User: A tryptophan on a helix stands out at this site on the Haemophilus influenzae UPF0102 protein CGSHiGG_01960. How does this antibody Fv meet it?

Target: MFSLKRQQGASFEHQARLFLESKGLTFIAANQNFKCGELDLIMNDKETIVFVEVRQRSHSAYGSAIESVDWRKQQKWLDAANLWLAKQNMSLEDANCRFDLIAFGKTPQDIQWIPNFLD

Starting Fv: VH: EVQLVESGGGLVQPGGSLRLSCAASGFTYSTRIMHWVRQAPGKGLEWVGAINMRTGITNYADSVKGRFTISADTSKNTAYLQMNSLRAEDTAVYYCARPVSRRYIHVFGYWGQGTLVTVSS VL: DIQMTQSPSSLSASVGDRVTITCRASQVISSYLAWYQQKPGKAPKLLIYAASTLQSGVPSRFSGSGSGTDFTLTISSLQPEDFATYYCQQWFDFPLTFGQGTKVEIK

Co-folded model of the target and the binder:
């Protein structure tokens, strides 16, 4: 049996996709894994490729999903995006793309969307 | 033309405070990360801290943590370095710097001219 | 913190000489290394990033190599404008750290 935390994690990524689709974005891919890092969700917003990081806010007194974005992970996220774009014959320098953060609280309905998180 | 301009440097006594500004212009691709790097007279380079100007998320070197605060005003495309409890060892030229590209956000491709902070009795 | 150690601290060279500067990291940093040039009274200028990628506008006599812990900046034929101080910088982990610098002087 899969743990509830594993199922809940997959549910949040799916809920992030549904939320963004409700905002007019279309799905490209999910869970793209590279040696240097991973991409949770890739969406299309008209002509813009959107790399989406999906996080759950911490319940600790000191944490939130935004505060849990580690400065170390930012470069790994960019490296993974560049590798994915290279498979599409593009690069970070020439692609029309952006990086968004979606943070969930206790439930999928408690959602925060931060467009252009890195740009 | 990409340009970074620091201002606000000067002479201040130990224990004092000073606020530096870094105004950015001419960027066609907006990387929202701004770094502060300092150089004591005759010495090497030391990273001070950084801000994501869109989110306000910061990171600091241990030598300044708790004394320095980085902030931003995105409407002015300007970052600030608030320096409190200044010490003689904080005497340096302070540079702001921006990433070389959106891929390499911790590599300093663009630098201001620097502003001198002197902490002396 | 990742300590970056440059060698030599200074060197004297003539125009036309091949110059080699090394940088050693206190731990493995993959290829997360950049090189900067600084002239007196000026801000640093980026030369090389990702260990070996030449920045736009930088002359091809500059090259970088290495991975892991040991890195080298090479100037194949030193020019008068290359007399400066050179710094390496890692961005593998925080805090971001620089080497102590290598001053290249006229012989």
């Amino acid at each position: 049996m899969f743990s509830l935390k594993r199922q809940q994690g997959a549910s949040f990524e799916h809920q992030a996709r549904l939320f963004l689709e409700s905002k007019g974005l279309t799905f490209i891919a999910a869970n793209q894994n590279f040696k240097c890092g991973e991409l949770d969700l890739i969406m299309n917003d008209k002509e813009t490729i959107v790399f989406v990081e999906v996080r759950q806010r911490s319940h600790s007194a000191y944490g939130s999903a935004i505060e849990s974005v580690d400065w170390r992970k930012q470069q790994k996220w960019l490296d993974a995006a560049n590798l994915w774009l290279a498979k599409q014959n593009m690069s970070l320098e020439d692609a029309n793309c952006r990086f968004d953060l979606i943070a969930f609280g206790k439930t999928p309905q408690d959602i925060q969307w931060i467009p252009n998180f890195l740009d | 033309e990409v340009q970074l301009v620091e201002s606000g440097g000067g002479l201040v006594q130990p224990g004092g405070s000073l606020r530096l500004s870094c105004a950015a212009s001419g960027f066609t691709y907006s990387t929202r990360i701004m770094h502060w790097v300092r150089q004591a007279p005759g010495k090497g380079l030391e990273w001070v801290g950084a801000i994501n100007m869109r989110t306000g998320i910061t990171n600091y070197a241990d030598s300044v943590k708790g004394r320095f605060t980085i902030s931003a005003d995105t409407s002015k495309n300007t970052a600030y370095l608030q320096m409190n409890s200044l010490r003689a060892e904080d005497t340096a030229v302070y540079y702001c710097a921006r990433p070389v590209s959106r891929r390499y956000i911790h590599v300093f491709g663009y630098w201001g001219q620097g502003t001198l902070v002197t902490v002396s009795s | 913190d990742i300590q970056m150690t440059q060698s030599p601290s200074s060197l004297s060279a003539s125009v036309g000489d091949r110059v080699t500067i090394t940088c050693r990291a206190s731990q493995v940093i993959s290829s997360y290394l950049a090189w900067y040039q600084q002239k007196p009274g000026k801000a640093p200028k980026l030369l090389i990033y990702a260990a070996s990628t030449l920045q736009s506008g930088v002359p091809s006599r500059f090259s970088g190599s290495g991975s892991g812990t040991d890195f080298t900046l090479t100037i194949s034929s030193l020019q008068p404008e290359d007399f400066a101080t050179y710094y390496c910088q890692q961005w593998f982990d925080f805090p971001l750290t620089f080497g102590q610098g290598t001053k290249v002087e006229i012989k």

Reply: With each chain numbered sequentially, that is the target's Trp71, surrounded by heavy-chain Ile33, Ala50, Ile57, Asn59 and His106 and light-chain Phe94. Heavy-chain CDR-H3 follows the same helix, while CDR-H1 and CDR-H2 meet the target's C-terminal tail. All structures and outcomes here are model predictions, untested by experiment. Each variant is compared with the baseline, the best design so far.

User: What does heavy-chain R103V do?

Reply: Arg103, in CDR-H3, forms a salt bridge with target Asp79, lies against Asn82 and Leu92, and hydrogen-bonds through its backbone to Gln75. Computed binding goes down sharply, and no reliable pose emerges. Valine probably lacks both the reach and the charge for this spot.

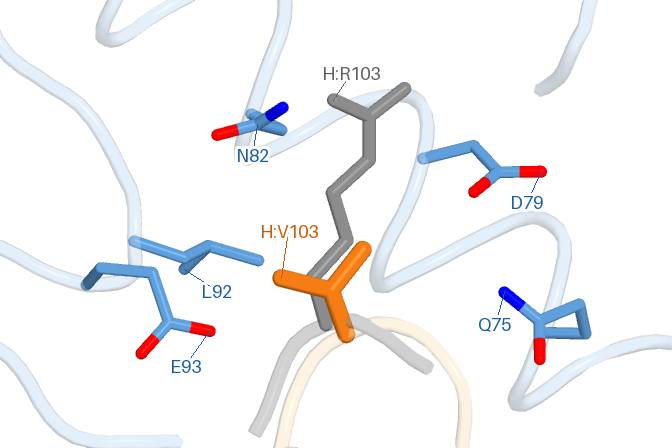
Heavy-chain R103V near target Gln75, Asp79, Asn82 and Leu92, with the old side chain gray, the new one orange and target residues blue. Only one of the repeated predictions is pictured each time, with dashes for its possible hydrogen bonds; the text counts only contacts that most of the models share.

User: And heavy-chain T55D, R102L and I105V together?

Reply: Thr55 touches target Phe117. Arg102 bonds to the Cys97 backbone and pairs with Asp119, while Ile105 contacts Gln74, Gln75 and Leu78. The combination is predicted to be very damaging, leaving the placement uncertain. Losing a salt bridge, trimming a hydrophobic contact and putting charge beside a phenyl ring could each contribute.

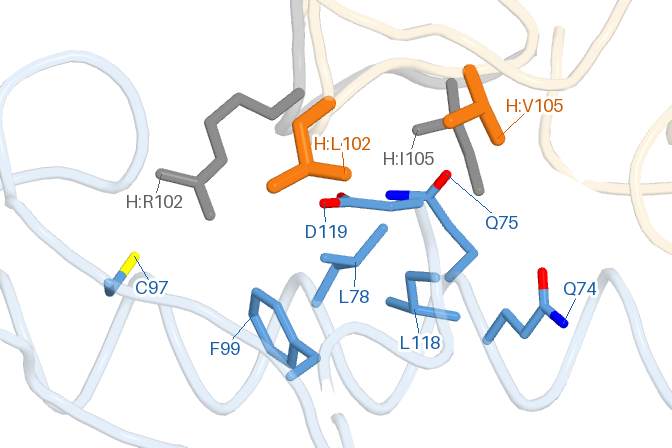
Heavy-chain R102L and I105V with target Gln74, Leu78, Cys97 and Asp119.

User: What about heavy-chain R54N?

Reply: Arg54, in CDR-H2, hydrogen-bonds to the backbone of target Pro115 and Asn116. The edit is predicted to be tolerated, with no real gain, so the baseline stays. Asparagine bonds to the Asn116 and Asp119 backbone, suggesting that a neutral polar group can do this job.

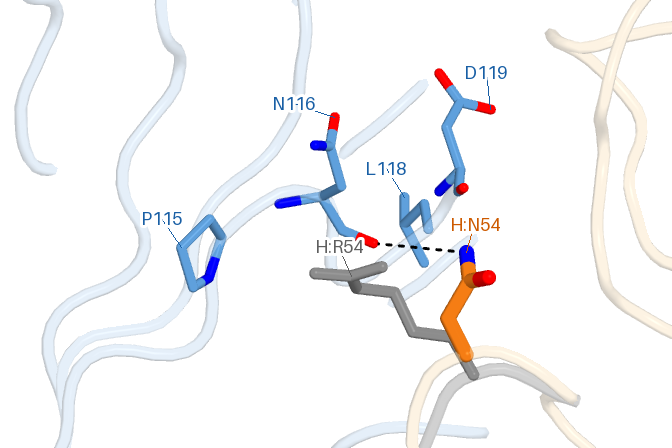
Heavy-chain R54N beside target Pro115, Asn116 and Asp119.

User: Suppose heavy-chain R54S and T55D join light-chain F94W?

Reply: The heavy-chain residues contact the target's tail from Pro115 to Phe117, and light-chain Phe94 meets Trp71. This variant ranks far worse and has no dependable pose. T55D recurs, making it a suspect, but a short serine or bulky tryptophan might also be responsible.

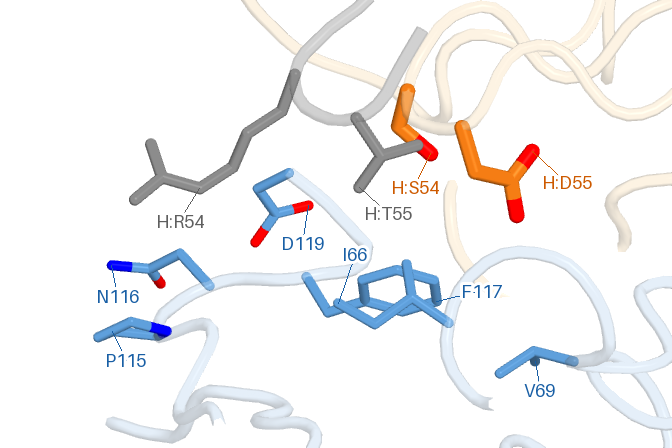
Heavy-chain R54S and T55D near target Ile66, Val69, Asn116 and Phe117.

User: How does heavy-chain R102Q fare alone?

Reply: Arg102 links the target's Cys97 backbone and Asp119. The predicted effect is strongly negative, and the complex cannot be modelled with confidence. Glutamine can still donate hydrogen bonds, so arginine's charge or length probably matters.

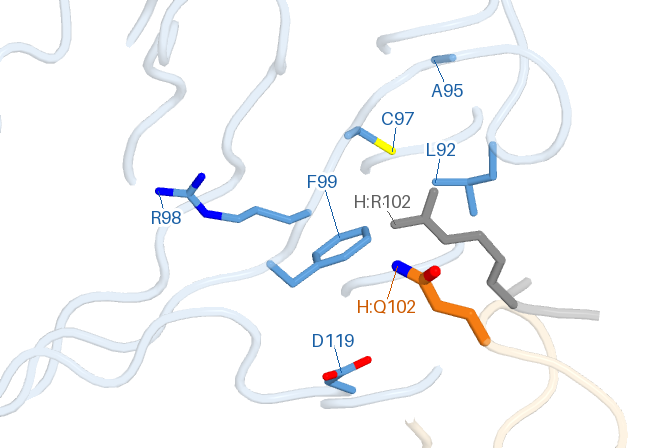
Heavy-chain R102Q with target Leu92, Cys97 and Asp119.

User: What happens with heavy-chain I33T?

Reply: Ile33, in CDR-H1, rests against target Trp71. Computed binding goes down, and the pose becomes unclear. A smaller, more polar threonine likely covers the indole ring less well.

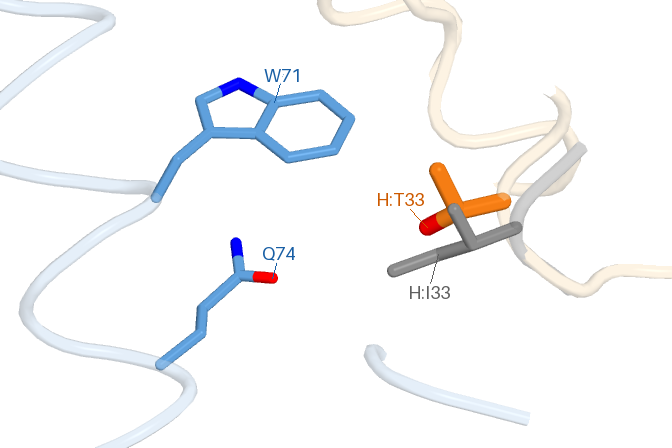
Heavy-chain I33T beside target Trp71 and Gln74.

User: What about heavy-chain H106N with light-chain Y32K and F92Y?

Reply: His106 touches target Trp71, Tyr32 hydrogen-bonds to Asp79, and Phe92 has no lasting contact. This variant ranks better and becomes the baseline. Light-chain Lys32 forms a salt bridge with Asp79, heavy-chain Asn106 only grazes Trp71 and Gln75, and light-chain Tyr92 still makes no consistent contact. The new charge pair is a plausible cause, though no edit is isolated.

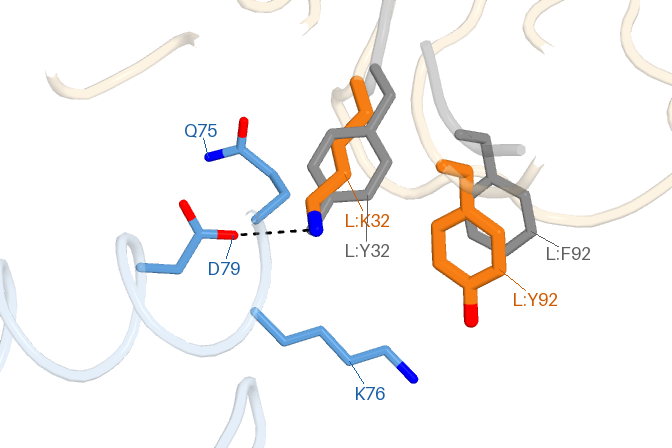
Light-chain Y32K and F92Y near target Gln75, Lys76 and Asp79.

User: Does heavy-chain T31S matter?

Reply: Thr31, in CDR-H1, just brushes target Leu118 and Asp119. The predicted effect is neutral, and the edit is not kept. Serine still skims Leu118, so the lost methyl group seems to contribute little.

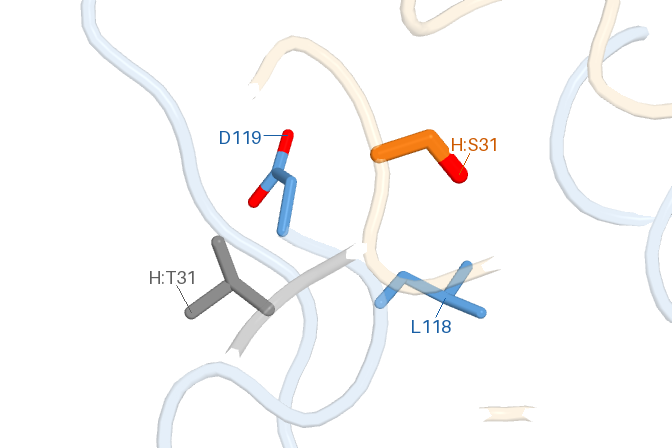
Heavy-chain T31S by target Leu118 and Asp119, with the old binder laid onto the new pose.

User: And heavy-chain I51L and T58D with light-chain D93R?

Reply: Ile51 has a marginal contact with target Trp71, Thr58 bonds to that residue through its own backbone, and Asp93 pairs with Arg72. Computed binding goes down steeply, with no trustworthy pose. Placing arginine opposite arginine could be repulsive, but the heavy-chain edits may share the blame.

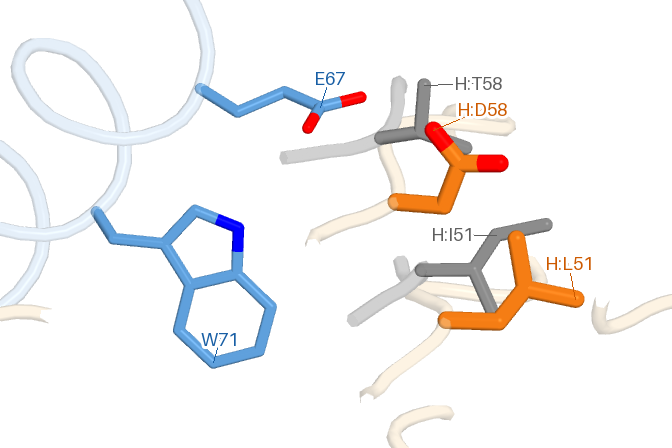
Heavy-chain T58D and I51L near target Glu67 and Trp71.

User: What does heavy-chain R103K do?

Reply: In this baseline, Arg103 contacts target Gln75, Asn82 and Leu92, without its earlier salt bridge to Asp79. The variant ranks worse. Lysine keeps the same contacts, so they do not explain the drop. Arginine's broad, flat tip may simply fit better.

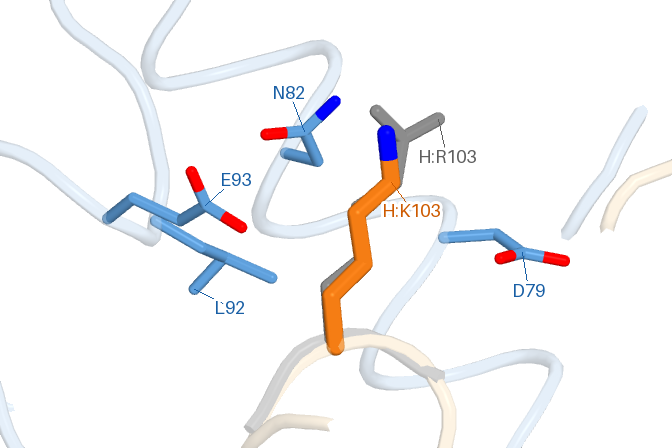
Heavy-chain R103K with target Asp79, Asn82, Leu92 and Glu93.

User: How about heavy-chain N52V, N59W and R102Y?

Reply: Asn52 bonds to the target's Phe117 backbone, and Asn59 flanks Trp71. Arg102 now bonds to the backbone of both Leu92 and Cys97 while pairing with Asp119. The set is predicted to be severely damaging, and no convincing complex results. Losing Arg102 might suffice, given R102Q, but valine also gives up a hydrogen bond and tryptophan could crowd Trp71.

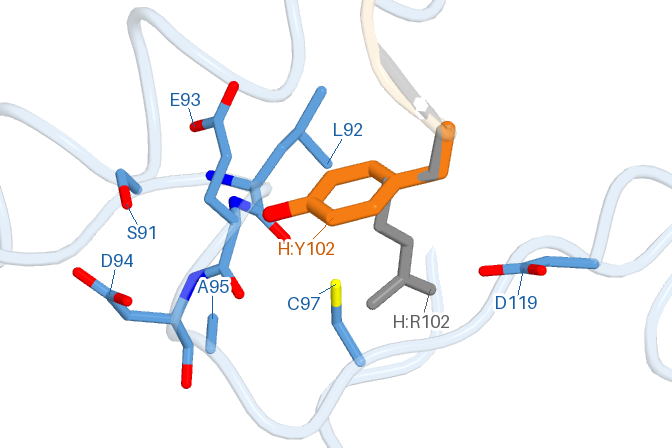
Heavy-chain R102Y near target Leu92, Cys97 and Asp119, with the variant laid onto the earlier design's pose.

User: What about heavy-chain R54I, T58L and R103S?

Reply: Arg54 contacts the target's tail from Pro115 to Phe117, the Thr58 backbone bonds to Trp71, and Arg103 reaches Asn82 and Leu92. The variant ranks much worse, with its placement unresolved. Shortening residue 103 fits the earlier losses there, although isoleucine at 54 also removes hydrogen bonding, and the effects cannot be separated.

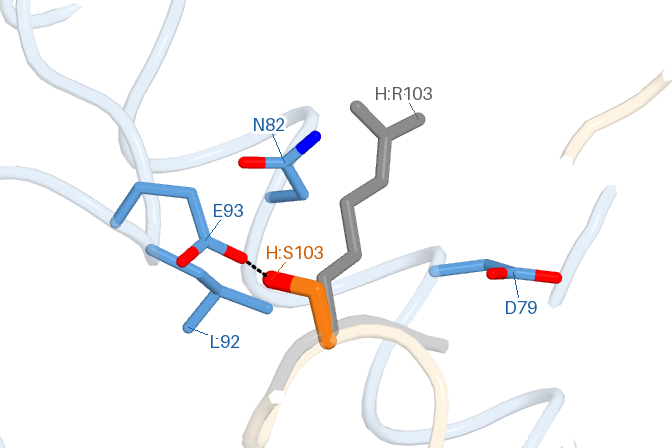
Heavy-chain R103S with target Asp79, Asn82 and Leu92.

User: And heavy-chain I33L?

Reply: Ile33 still sits against target Trp71. Computed binding is essentially unchanged, so the baseline stands. Leucine preserves the contact. Alongside I33T, this suggests that hydrophobic bulk matters more than exact branching.

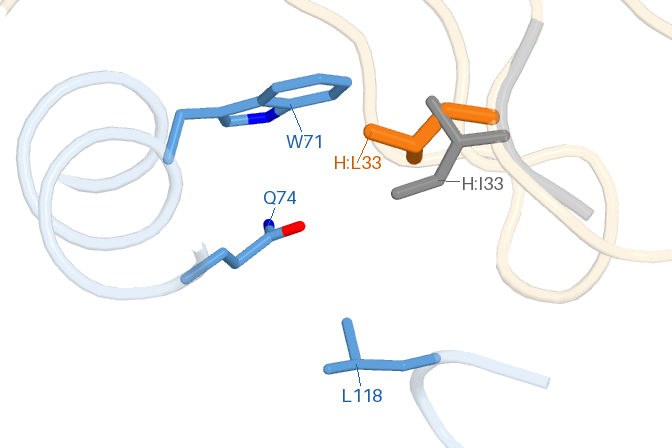
Heavy-chain I33L near target Trp71, Gln74 and Leu118.

User: What comes of heavy-chain T31F, I51N and I57T?

Reply: Thr31 grazes the target's Leu118 and Asp119, Ile51 grazes Trp71, and Ile57 lies against Glu67 in this baseline. The predicted effect is negative. Phe31 finds no stable partner, Asn51 remains marginal, and Thr57 touches Ile66 and Glu67. These contacts offer no clear explanation, though making two isoleucines polar might unsettle CDR-H2.

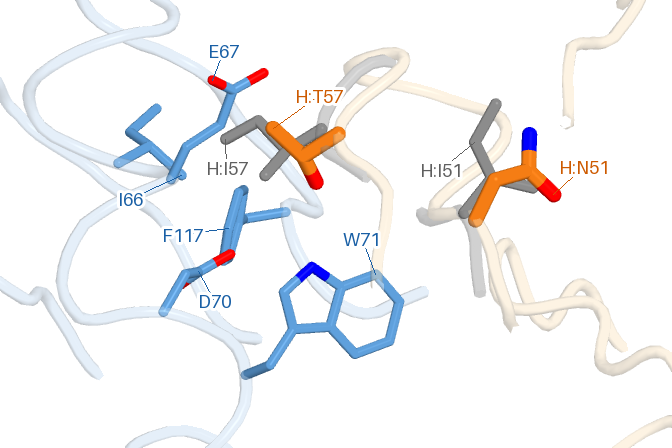
Heavy-chain I57T and I51N near target Ile66, Glu67 and Trp71.

User: How does light-chain D93W fare?

Reply: Asp93, in CDR-L3, forms a salt bridge with target Arg72. Computed binding goes down a long way, and the pose is uncertain. Tryptophan can stack with arginine, but here that apparently cannot replace a small, negatively charged partner.

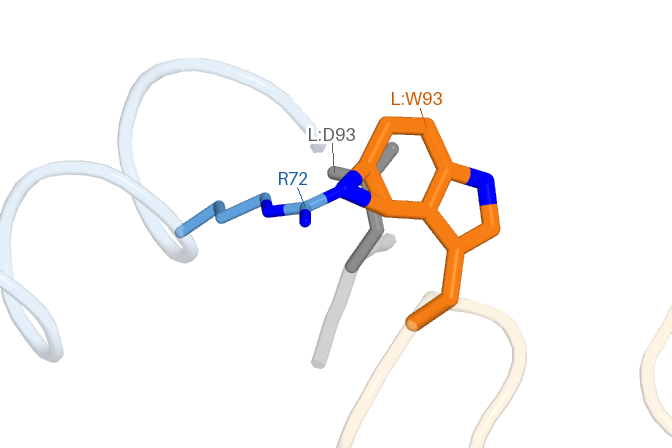
Light-chain D93W beside target Arg72.

User: What does heavy-chain T55I do?

Reply: Thr55, in CDR-H2, touches target Phe117. The edit is predicted to be advantageous and enters the baseline. Isoleucine contacts Ile66, Val69, Ile114 and Phe117, likely filling a hydrophobic patch that threonine only edges. That would also fit the poor predictions for variants containing T55D.

Elsewhere, heavy-chain Arg32 gains a hydrogen bond to the Asn116 backbone, Asn52 gains one to Gln74, and Ile57 trades Glu67 for Val69. Heavy-chain Thr58 loses its bond to Trp71, and light-chain Trp91 leaves Gln75.

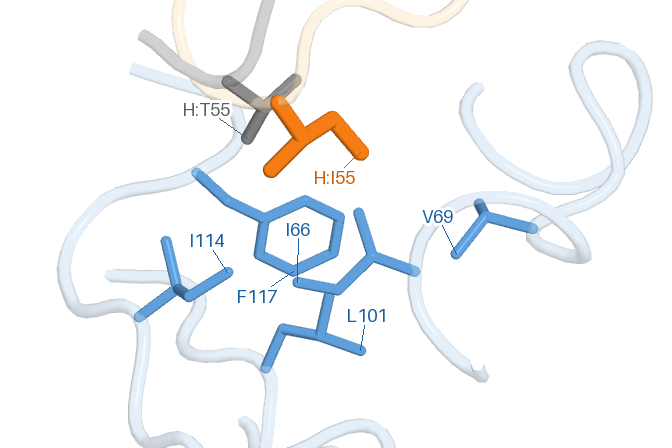
Heavy-chain T55I among target Ile66, Val69, Leu101, Ile114 and Phe117.

User: Which design is best overall?

Reply: The one carrying heavy-chain T55I and H106N with light-chain Y32K and F92Y. It ranks far better than the start, although its predicted interface is only moderately confident.

Final Fv: VH: EVQLVESGGGLVQPGGSLRLSCAASGFTYSTRIMHWVRQAPGKGLEWVGAINMRIGITNYADSVKGRFTISADTSKNTAYLQMNSLRAEDTAVYYCARPVSRRYINVFGYWGQGTLVTVSS VL: DIQMTQSPSSLSASVGDRVTITCRASQVISSKLAWYQQKPGKAPKLLIYAASTLQSGVPSRFSGSGSGTDFTLTISSLQPEDFATYYCQQWYDFPLTFGQGTKVEIK

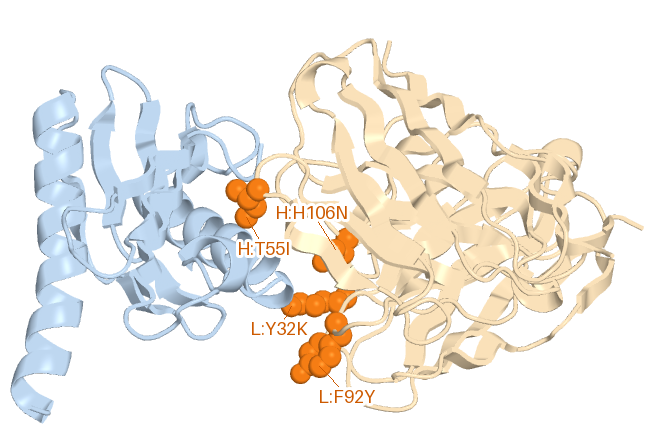
The whole final complex, with the target pale blue, the binder pale orange and side chains that differ from the start as orange spheres.

User: What does this target want from a binder?

Reply: The predictions favor hydrophobic cover in two places. Target Trp71 suits isoleucine or leucine at heavy-chain 33, alongside heavy-chain Ala50, Ile57 and Asn59 and light-chain Phe94. The patch formed by target Ile66, Val69, Ile114 and Phe117 suits isoleucine at heavy-chain 55.

Around these, they favor matched charges: heavy-chain Arg102 for target Asp119 and the Leu92 and Cys97 backbone, heavy-chain Arg103 for Asp79, Asn82 and Leu92, and light-chain Asp93 for Arg72. Light-chain Lys32 is less certain, since it arrives with other edits and Arg103 is again Asp79's partner in the final model.

Heavy-chain Ile105 lies along the target's helix, while Arg32, Asn52 and Arg54 hydrogen-bond to the tail's backbone. Heavy-chain 54 also accepts asparagine, and 31 accepts serine.

The predictions argue against replacing heavy-chain Arg102 or Arg103, even with lysine at 103, removing the acid at light-chain 93, or putting a small polar residue at heavy-chain 33. Aspartate at heavy-chain 55 also looks unfavorable, though it appears only in combinations.